Client: A tyrosine lies near a pair of isoleucines on the strands of my target, a CheX-like chemotaxis phosphatase domain protein from Desulfovibrionaceae.

Target: MTEQLDLKAFLDALATRTRAFFAEELGIAVKEPLYHFDDVQKLDLRHLTAILSATGQLKLYLAYSFDAALIEAAFAAYTADLDIAEDERDDAIQETAGDIINIIVGNALADVAATGRAIALSPPIILTEAKSVMRHRGAKFASAELAAATGSLAIHLIGPGELFDDALEYVKE

Starting minibinder: MSSEEFLERLFEFFEENRERYEEAAEIIARIPDDEEGRERRRRIRRALYRLARKEFAEYFDGLNN

Co-folded model of the target and the binder:
């Protein structure tokens, strides 16, 4: 395959699969995504962020960033049948984020692989320490914002500007 | 340490482990897409996530200590 990954299609697949998983598996209704490309020097992150890296030669990072109330609601739904100790709760929330994102991202990658080059991603690294991503050395951002009653999440694609130049029309609103 | 420096360390960690994660992705891709295979993939991905979380924490502690 000589086709480059369509970043718009990938971001749309991620947003679609996120909405579907939250509604169907967690019972959490999520509104239609708002897409945007911001020509900003700094991208603000929410409470809990999962970051994944593309493998191979594709220099692309994927971030899922959740408001605290939203990831806590997802955790409660995901672990409803489990008895989780209070001193294990923070770890369990991070494991829930990792599990959910692995499923959603795996499904989205399968959706886009049918028409293009397959992409593999690293495991997610879950963190609450990072509050922003600075744009540096030609980095670009493309984002989808998804809102639920309990809060919102954002999906960010972060990569070199050369990659985004081929998909620039998507990042305009 | 600033948020930007934190993420640069994470990006470096990903680059140092790129080959390992590519190998893992190849293993997962060969698993058949049936009920047993989906569970096996989930188990492998969870193990990789837990290992990566621990290794990054150790990597990060080594930079800050």
């Amino acid at each position: 395959m000589t086709e480059q990954l369509d970043l718009k299609a990938f971001l749309d697949a991620l947003a679609t699969r996120t909405r579907a998983f939250f509604a169907e598996e967690l019972g959490i209704a999520v509104k239609e995504p708002l897409y945007h490309f911001d020509d900003v020097q700094k991208l603000d992150l929410r409470h809990l962020t999962a970051i994944l890296s593309a493998t191979g030669q594709l220099k692309l990072y994927l971030a899922y960033s959740f408001d605290a109330a939203l990831i806590e609601a997802a955790f409660a739904a995901y672990t409803a049948d489990l008895d989780i100790a209070e001193d294990e709760r923070d770890d369990a929330i991070q494991e829930t984020a990792g599990d959910i994102i692995n499923i959603i991202v795996g499904n989205a990658l399968a959706d886009v692989a049918a028409t293009g080059r397959a992409i593999a991603l690293s495991p997610p690294i879950i963190l609450t320490e990072a509050k922003s991503v600075m744009r540096h050395r030609g980095a670009k951002f493309a984002s989808a914002e998804l809102a639920a009653a309990t809060g919102s999440l954002a999906i960010h694609l972060i990569g070199p500007g050369e990659l985004f130049d081929d998909a620039l029309e998507y990042v305009k609103e | 340490m600033s948020s930007e420096e934190f993420l640069e360390r994470l990006f470096e960690f990903f680059e140092e482990n790129r080959e390992r994660y590519e190998e893992a992705a190849e293993i997962i891709a060969r698993i058949p897409d049936d009920e047993e295979g989906r569970e096996r993939r989930r188990r492998i991905r969870r193990a990789l996530y837990r290992l990566a979380r621990k290794e990054f924490a150790e990597y990060f502690d080594g930079l800050n200590n």

Consultant: That is target Tyr61, near Ile51 and Ile125. The binder's first helix covers these strands, while its second reaches an acidic target helix. Every structure and outcome here is a model's prediction, with no experiment behind it. Mutated residues are always the binder's, and the partners they touch are the target's.

Client: One candidate has glutamate in place of Arg18, leucine in place of Arg45 and serine in place of Arg50. Those arginines respectively hydrogen-bond to Gly56's backbone, graze Asn102 and pair with Glu95. True or false: predicted binding weakens.

Consultant: True. Glu18 pairs with Lys59 and Leu45 meets Asn102 and Ile103, but the Glu95 salt bridge disappears, as do contacts from binder Ser3 and Glu4. Those losses may outweigh the gains.

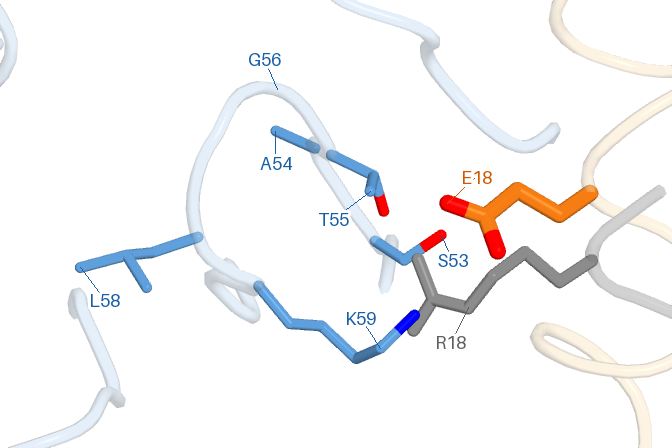
Glutamate in place of Arg18 near target Thr55, Gly56 and Lys59, with old side chains gray, new ones orange and target residues blue. Each close-up shows one of several predicted models, with close polar atoms joined by dashes; only those that persist from model to model count as bonds in the text.

Client: Is alanine in place of Arg18, with phenylalanine in place of Tyr21 and arginine in place of Glu39, a downgrade? Arg18 bonds to Gly56, Tyr21 rests on Ser122 and Pro123, and Glu39 has no steady partner.

Consultant: Yes, a predicted downgrade. Phe21 keeps both contacts and Arg39 finds none, but Ala18 only grazes Thr55. The lost Gly56 bond may contribute. The starting design remains the parent sequence.

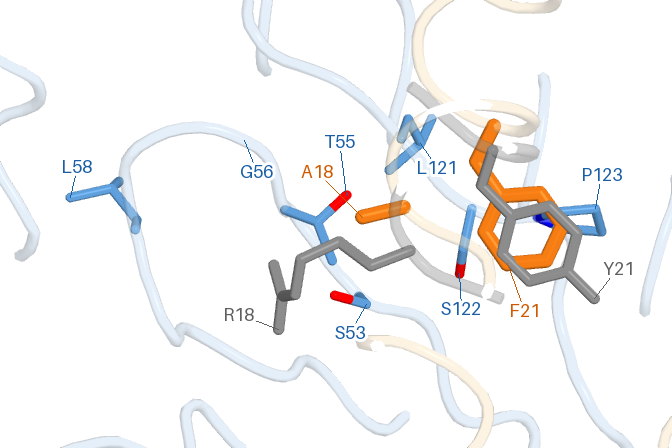
Phenylalanine in place of Tyr21 and alanine in place of Arg18, near target Gly56, Ser122 and Pro123.

Client: How does binding respond to aspartate in place of Ser3, glutamine in place of Leu7 and aspartate in place of Glu15? Ser3 bonds to the Lys131 and Ser132 backbone, Leu7 touches Ala130 and Val133, and Glu15 brushes Tyr61.

Consultant: It becomes more favourable in the model, so this is the new parent sequence. Asp3 keeps those bonds and adds another to Ser132, Gln7 bonds to Met134's backbone, and Asp15 has no steady partner. Polar groups plausibly suit this exposed backbone, though no mutation is isolated.

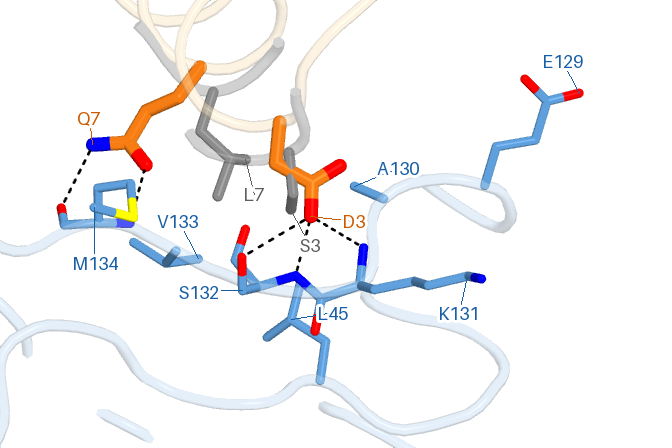
Aspartate in place of Ser3 and glutamine in place of Leu7, beside target Lys131, Ser132 and Met134.

Client: Would you keep or drop glutamine in place of Arg42, which lies against Ile103?

Consultant: Either way; predicted binding hardly shifts, and the parent sequence stays. Gln42 only skims Ile103, suggesting that this contact contributes little.

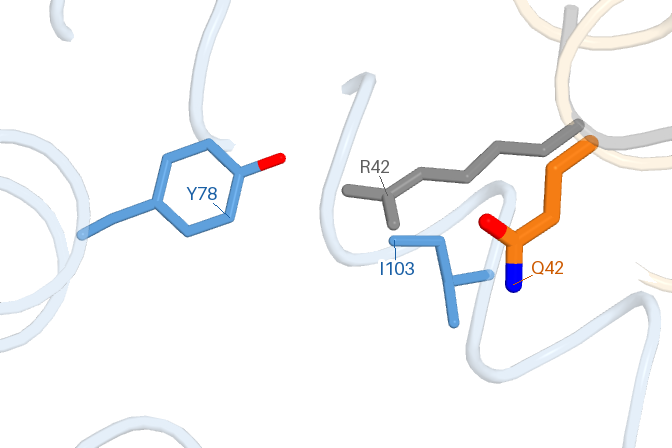
Glutamine in place of Arg42, near target Tyr78 and Ile103.

Client: Take leucine in place of Ala29, histidine in place of Arg45 and phenylalanine in place of Tyr49. Ala29 has no steady partner, Arg45's backbone bonds to Asn102, and Tyr49 bonds to Gln94's backbone while touching Glu95, Gly98, Pro124 and Ile126. True or false: predicted binding weakens.

Consultant: True, and greatly. The model cannot place this candidate reliably, so contacts offer no explanation. Losing the tyrosine's hydroxyl or crowding position 29 are only guesses.

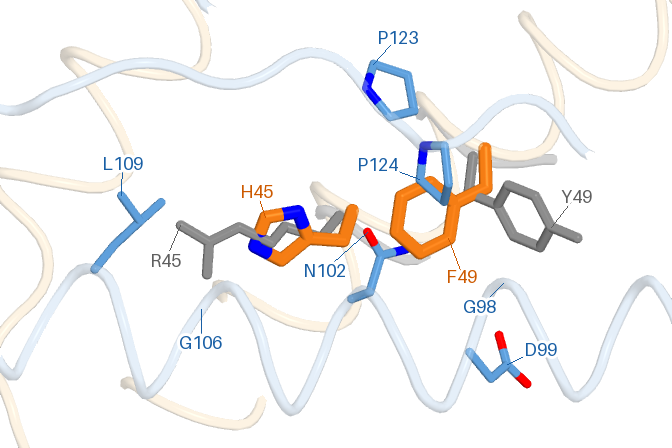
Phenylalanine in place of Tyr49 and histidine in place of Arg45, overlaid on the parent sequence's pose near target Gly98, Asn102 and Pro124.

Client: Is glutamine in place of both Phe14 and Tyr21, with isoleucine in place of Phe56, a downgrade? Phe14 nestles among Ile51, Leu52, Ser53, Tyr61, Ser122 and Ile125; Tyr21 covers Ser122 and Pro123; Phe56 touches Ile125.

Consultant: Yes, a large predicted downgrade, with no trustworthy pose. Removing these aromatic rings together probably strips away much of the hydrophobic packing.

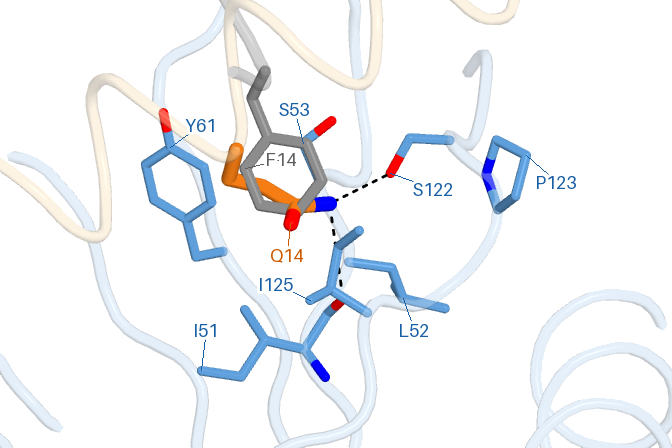
Glutamine in place of Phe14, among target Ile51, Tyr61 and Ile125.

Client: How is binding affected by lysine in place of both Gln7 and Arg42, plus glutamate in place of Arg50? Gln7 contacts Val133 and Met134, Arg42 touches Ile103, and Arg50 pairs with Glu95.

Consultant: Its computed favourability falls sharply, and the binder's position is uncertain. Glu50 could repel Glu95, although either lysine may share the blame.

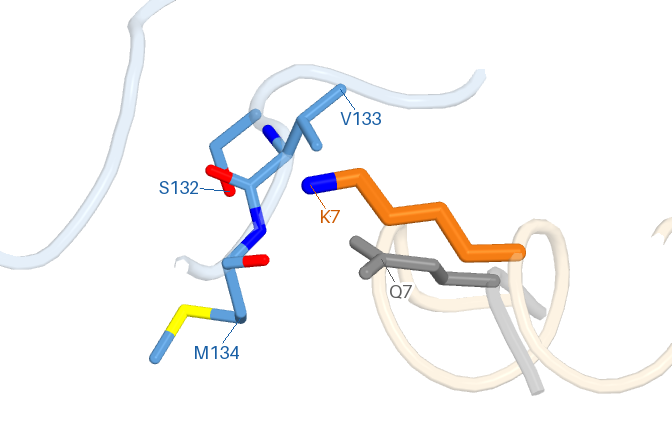
Lysine in place of Gln7, overlaid on the parent sequence's pose beside target Ser132, Val133 and Met134.

Client: Keep or drop arginine in place of Tyr49, the residue bonding to Gln94 and touching Glu95, Gly98, Pro124 and Ile126?

Consultant: Keep it; predicted binding improves, and it joins the parent sequence. Arg49 forms salt bridges with Glu95 and Asp99 while still touching Gly98 and Pro124. A long, positive side chain apparently suits this acidic helix better than the ring.

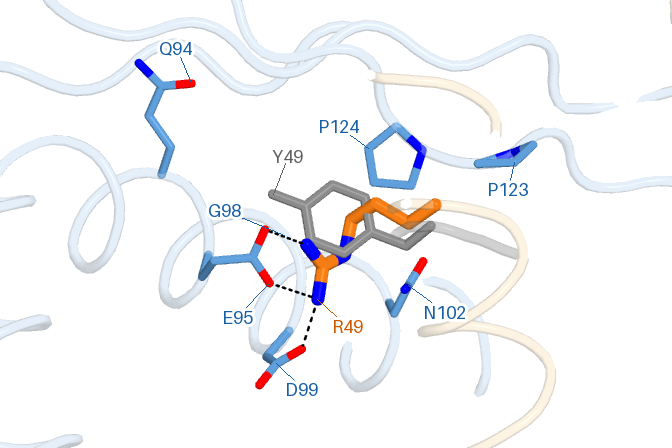
Arginine in place of Tyr49, near target Glu95, Asp99 and Pro124.

Client: True or false: serine in place of Ala25, which sits against Ala120, weakens predicted binding.

Consultant: True, by a wide margin. Ser25 bonds to Leu121's backbone, while binder Arg53 loses a salt bridge with Glu95. These changes do not readily explain so large a fall.

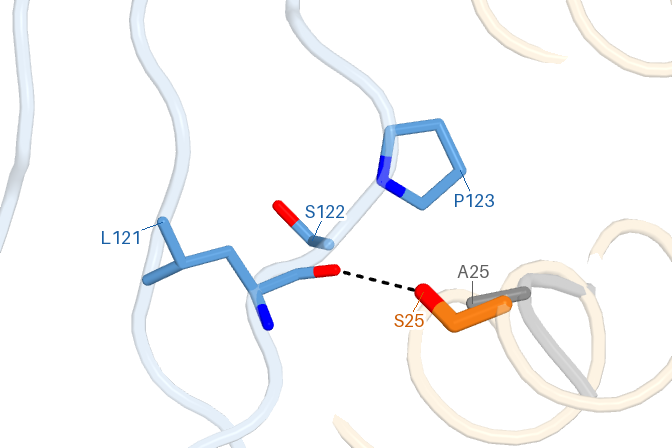
Serine in place of Ala25 near target Leu121 and Ser122, with the earlier binder overlaid on the candidate's pose.

Client: Is leucine in place of both Phe13 and Phe14, with isoleucine in place of Arg45, a downgrade? Phe13 grazes Ile125, Phe14 fills the patch beside Tyr61, and Arg45 touches Asn102.

Consultant: Yes, a steep one in the model, with no dependable pose. Leucine is hydrophobic too, so ring size and shape may matter, but the mutations cannot be separated.

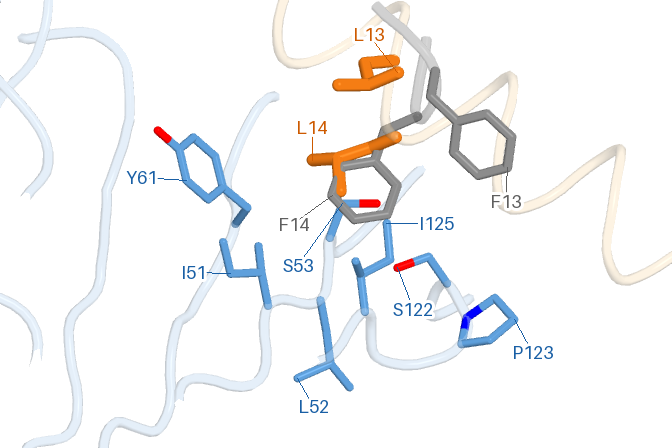
Leucine in place of Phe13 and Phe14, near target Ile51, Tyr61 and Ile125.

Client: What happens to binding with tyrosine in place of Asp3, asparagine in place of Asp15 and glutamine in place of Leu48? Asp3 bonds to Lys131 and Ser132, Asp15 now pairs with Lys59, and Leu48 brushes Pro123.

Consultant: Predicted favourability goes down. Tyr3 touches Ala130, Asn15 touches Leu58 and Gln48 meets Pro123. That packing seems poor compensation for the lost hydrogen bonds and salt bridge.

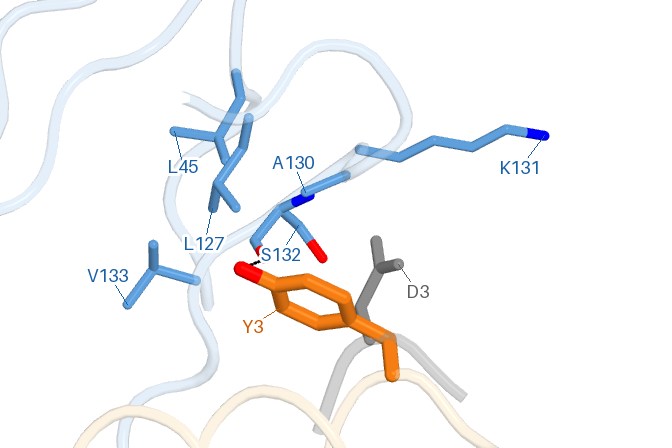
Tyrosine in place of Asp3, near target Ala130, Lys131 and Ser132.

Client: Keep or drop alanine in place of Glu22, aspartate in place of Arg38 and glutamine in place of Arg45? Glu22 touches Ala120, Arg38 has no steady partner, and Arg45 touches Asn102.

Consultant: Keep them; binding is expected to improve, making this the parent sequence. Ala22 rests on Thr55, Asp38 stays free, and Gln45 still meets Asn102. Binder Arg49 gains a bond to Asn102 and Phe13 settles against Ile125, so the benefit may be indirect.

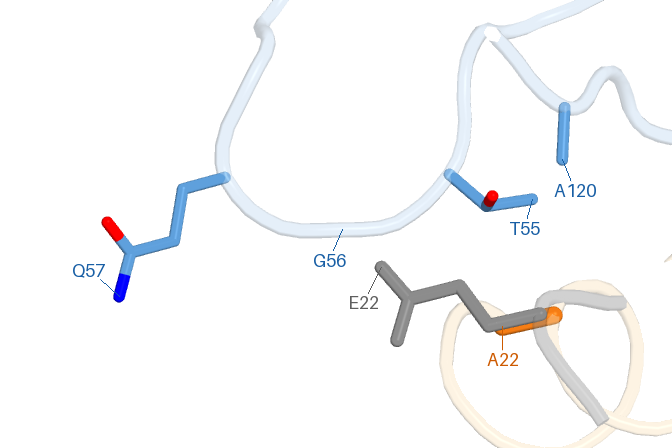
Alanine in place of Glu22, near target Thr55 and Ala120.

Client: Consider glutamate in place of Asp3, arginine in place of Gln7 and tyrosine in place of Phe14. Asp3 bonds to Lys131 and Ser132, Gln7 bonds to Met134, and Phe14 lies beside Tyr61. True or false: predicted binding weakens.

Consultant: True, severely, and no convincing pose emerges. The added hydroxyl may fit poorly on the strands, or the longer residues at 3 and 7 may disrupt hydrogen bonding.

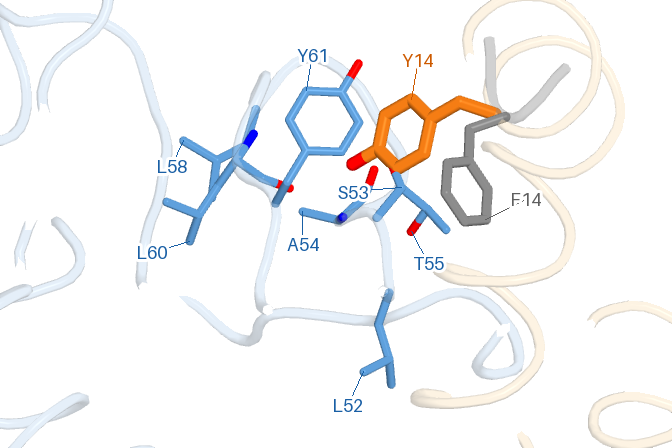
Tyrosine in place of Phe14, overlaid on the parent sequence's pose near target Leu52, Ser53 and Tyr61.

Client: Is tyrosine in place of Phe6, with serine in place of Ala22 and leucine in place of Arg50, a downgrade? The originals contact Leu127, Thr55 and Glu95, respectively.

Consultant: Yes, a predicted downgrade. Tyr6 holds on to Leu127, but Ser22 leaves Thr55 and Leu50 only brushes Glu95. The missing salt bridge is again a suspect.

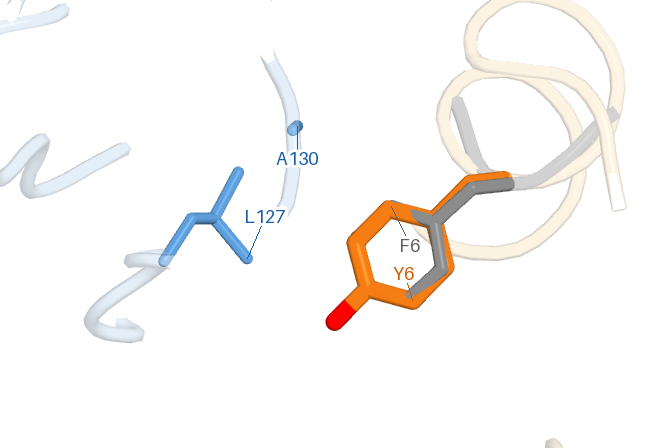
Tyrosine in place of Phe6, beside target Leu127 and Ala130.

Client: In the current parent sequence, how does serine in place of Ala25, still against Ala120, affect binding?

Consultant: Computed favourability is essentially unaffected, so alanine stays. Ser25 touches Ala120 and bonds to Leu121's backbone, while binder Arg18 loses its Gly56 bond. Given the earlier fall, serine's effect may depend on the surrounding sequence; neither case shows a gain.

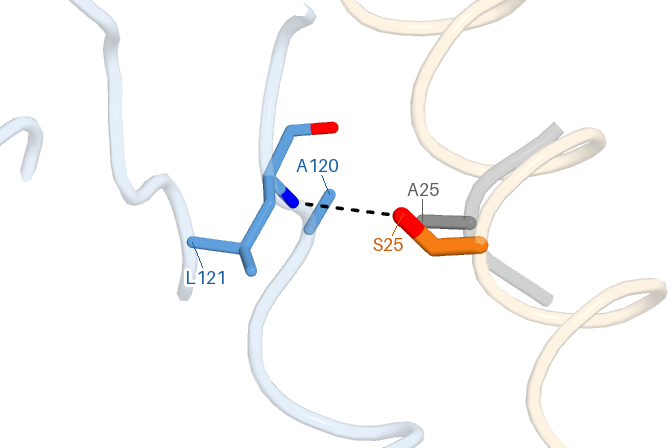
Serine in place of Ala25, beside target Ala120 and Leu121.

Client: Keep or drop leucine in place of Phe6, glutamate in place of Gln7 and tyrosine in place of Phe14? Phe6 touches Leu127, Gln7 contacts Val133 and Met134, and Phe14 occupies the Tyr61 patch.

Consultant: Drop them; predicted binding suffers badly, and the pose is unreliable. Both candidates with Tyr14 also change Gln7, so either position could be responsible.

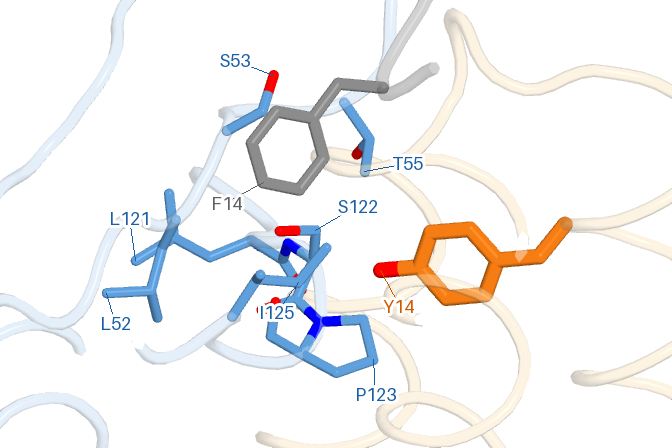
Tyrosine in place of Phe14, overlaid on the parent sequence's pose near target Ser53, Ser122 and Ile125.

Client: Now tyrosine in place of Glu4, asparagine in place of Phe14 and glutamate in place of Arg50. Glu4 touches Met134, Phe14 spans the strands, and Arg50 pairs with Glu95. True or false: predicted binding weakens.

Consultant: True, drastically. Tyr4 reaches Met134 and Arg135, but Asn14 retains only Tyr61, and Glu50 sits close to the similarly charged Glu95. Lost packing and repulsion probably combine.

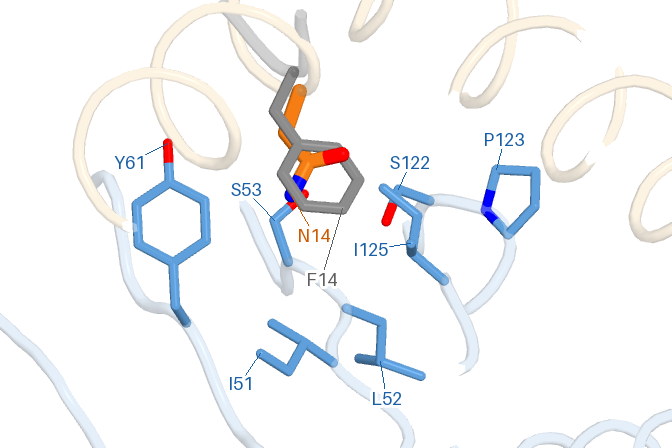
Asparagine in place of Phe14, among target Ile51, Tyr61 and Ile125.

Client: Is lysine in place of Arg53, which pairs with Asp91, a downgrade?

Consultant: No, essentially a lateral move in the model, and arginine stays. Lys53 only grazes Asp91 and Gln94, suggesting that this salt bridge is dispensable, at least while the positive charge remains.

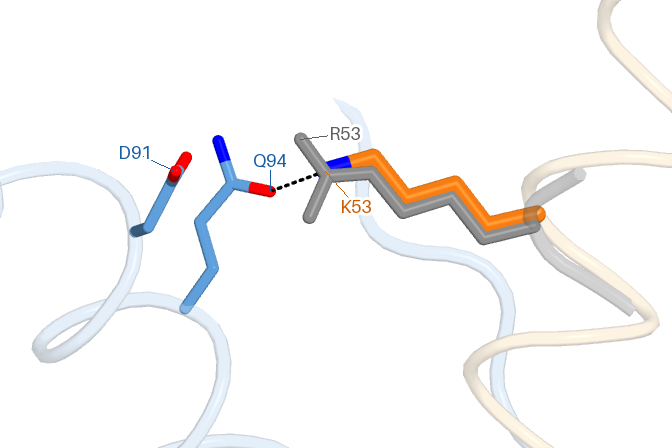
Lysine in place of Arg53, near target Asp91 and Gln94.

Client: Which design comes out best?

Consultant: The parent sequence carrying Asp3, Gln7, Asp15, Ala22, Asp38, Gln45 and Arg49. It is predicted to bind far better than the start, with a confidently modelled interface.

Final design: MSDEEFQERLFEFFDENRERYAEAAEIIARIPDDEEGDERRRRIQRALRRLARKEFAEYFDGLNN

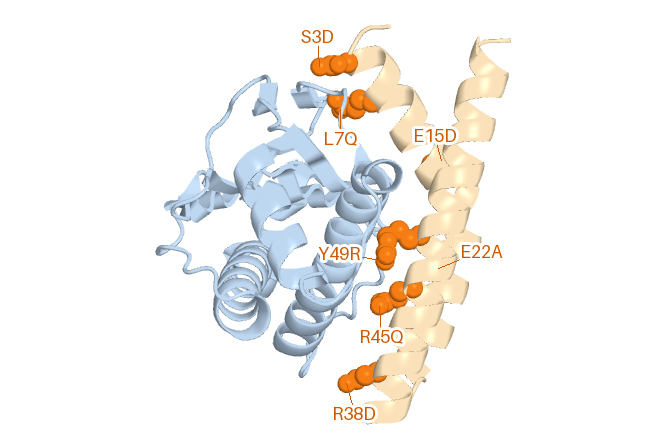
The final complex, with the target pale blue, the binder pale orange and side chains differing from the start as orange spheres.

Client: What does this target want from a binder?

Consultant: The predictions favor hydrophobic cover on the strands, centred on binder Phe14 against target Ile51, Tyr61 and Ile125, and supported by binder Phe6, Leu10, Phe11, Phe13 and Phe56. Binder Tyr21 covers target Pro123, with alanines at 22 and 25 nearby. Hydrogen-bonding side chains, binder Asp3 and Gln7, suit the target backbone from Lys131 to Met134, and binder Arg18 reaches target Gly56.

Facing target Glu95 and Asp99, they favor arginines at binder positions 46, 49 and 50, with Arg49 the one gain shown in isolation. Positions 42 and 53 tolerate the conservative changes tried. Avoid replacing Phe14, removing or reversing the charge at 50, or putting bulk at 3, bearing in mind that these warnings come from candidates with several mutations at once.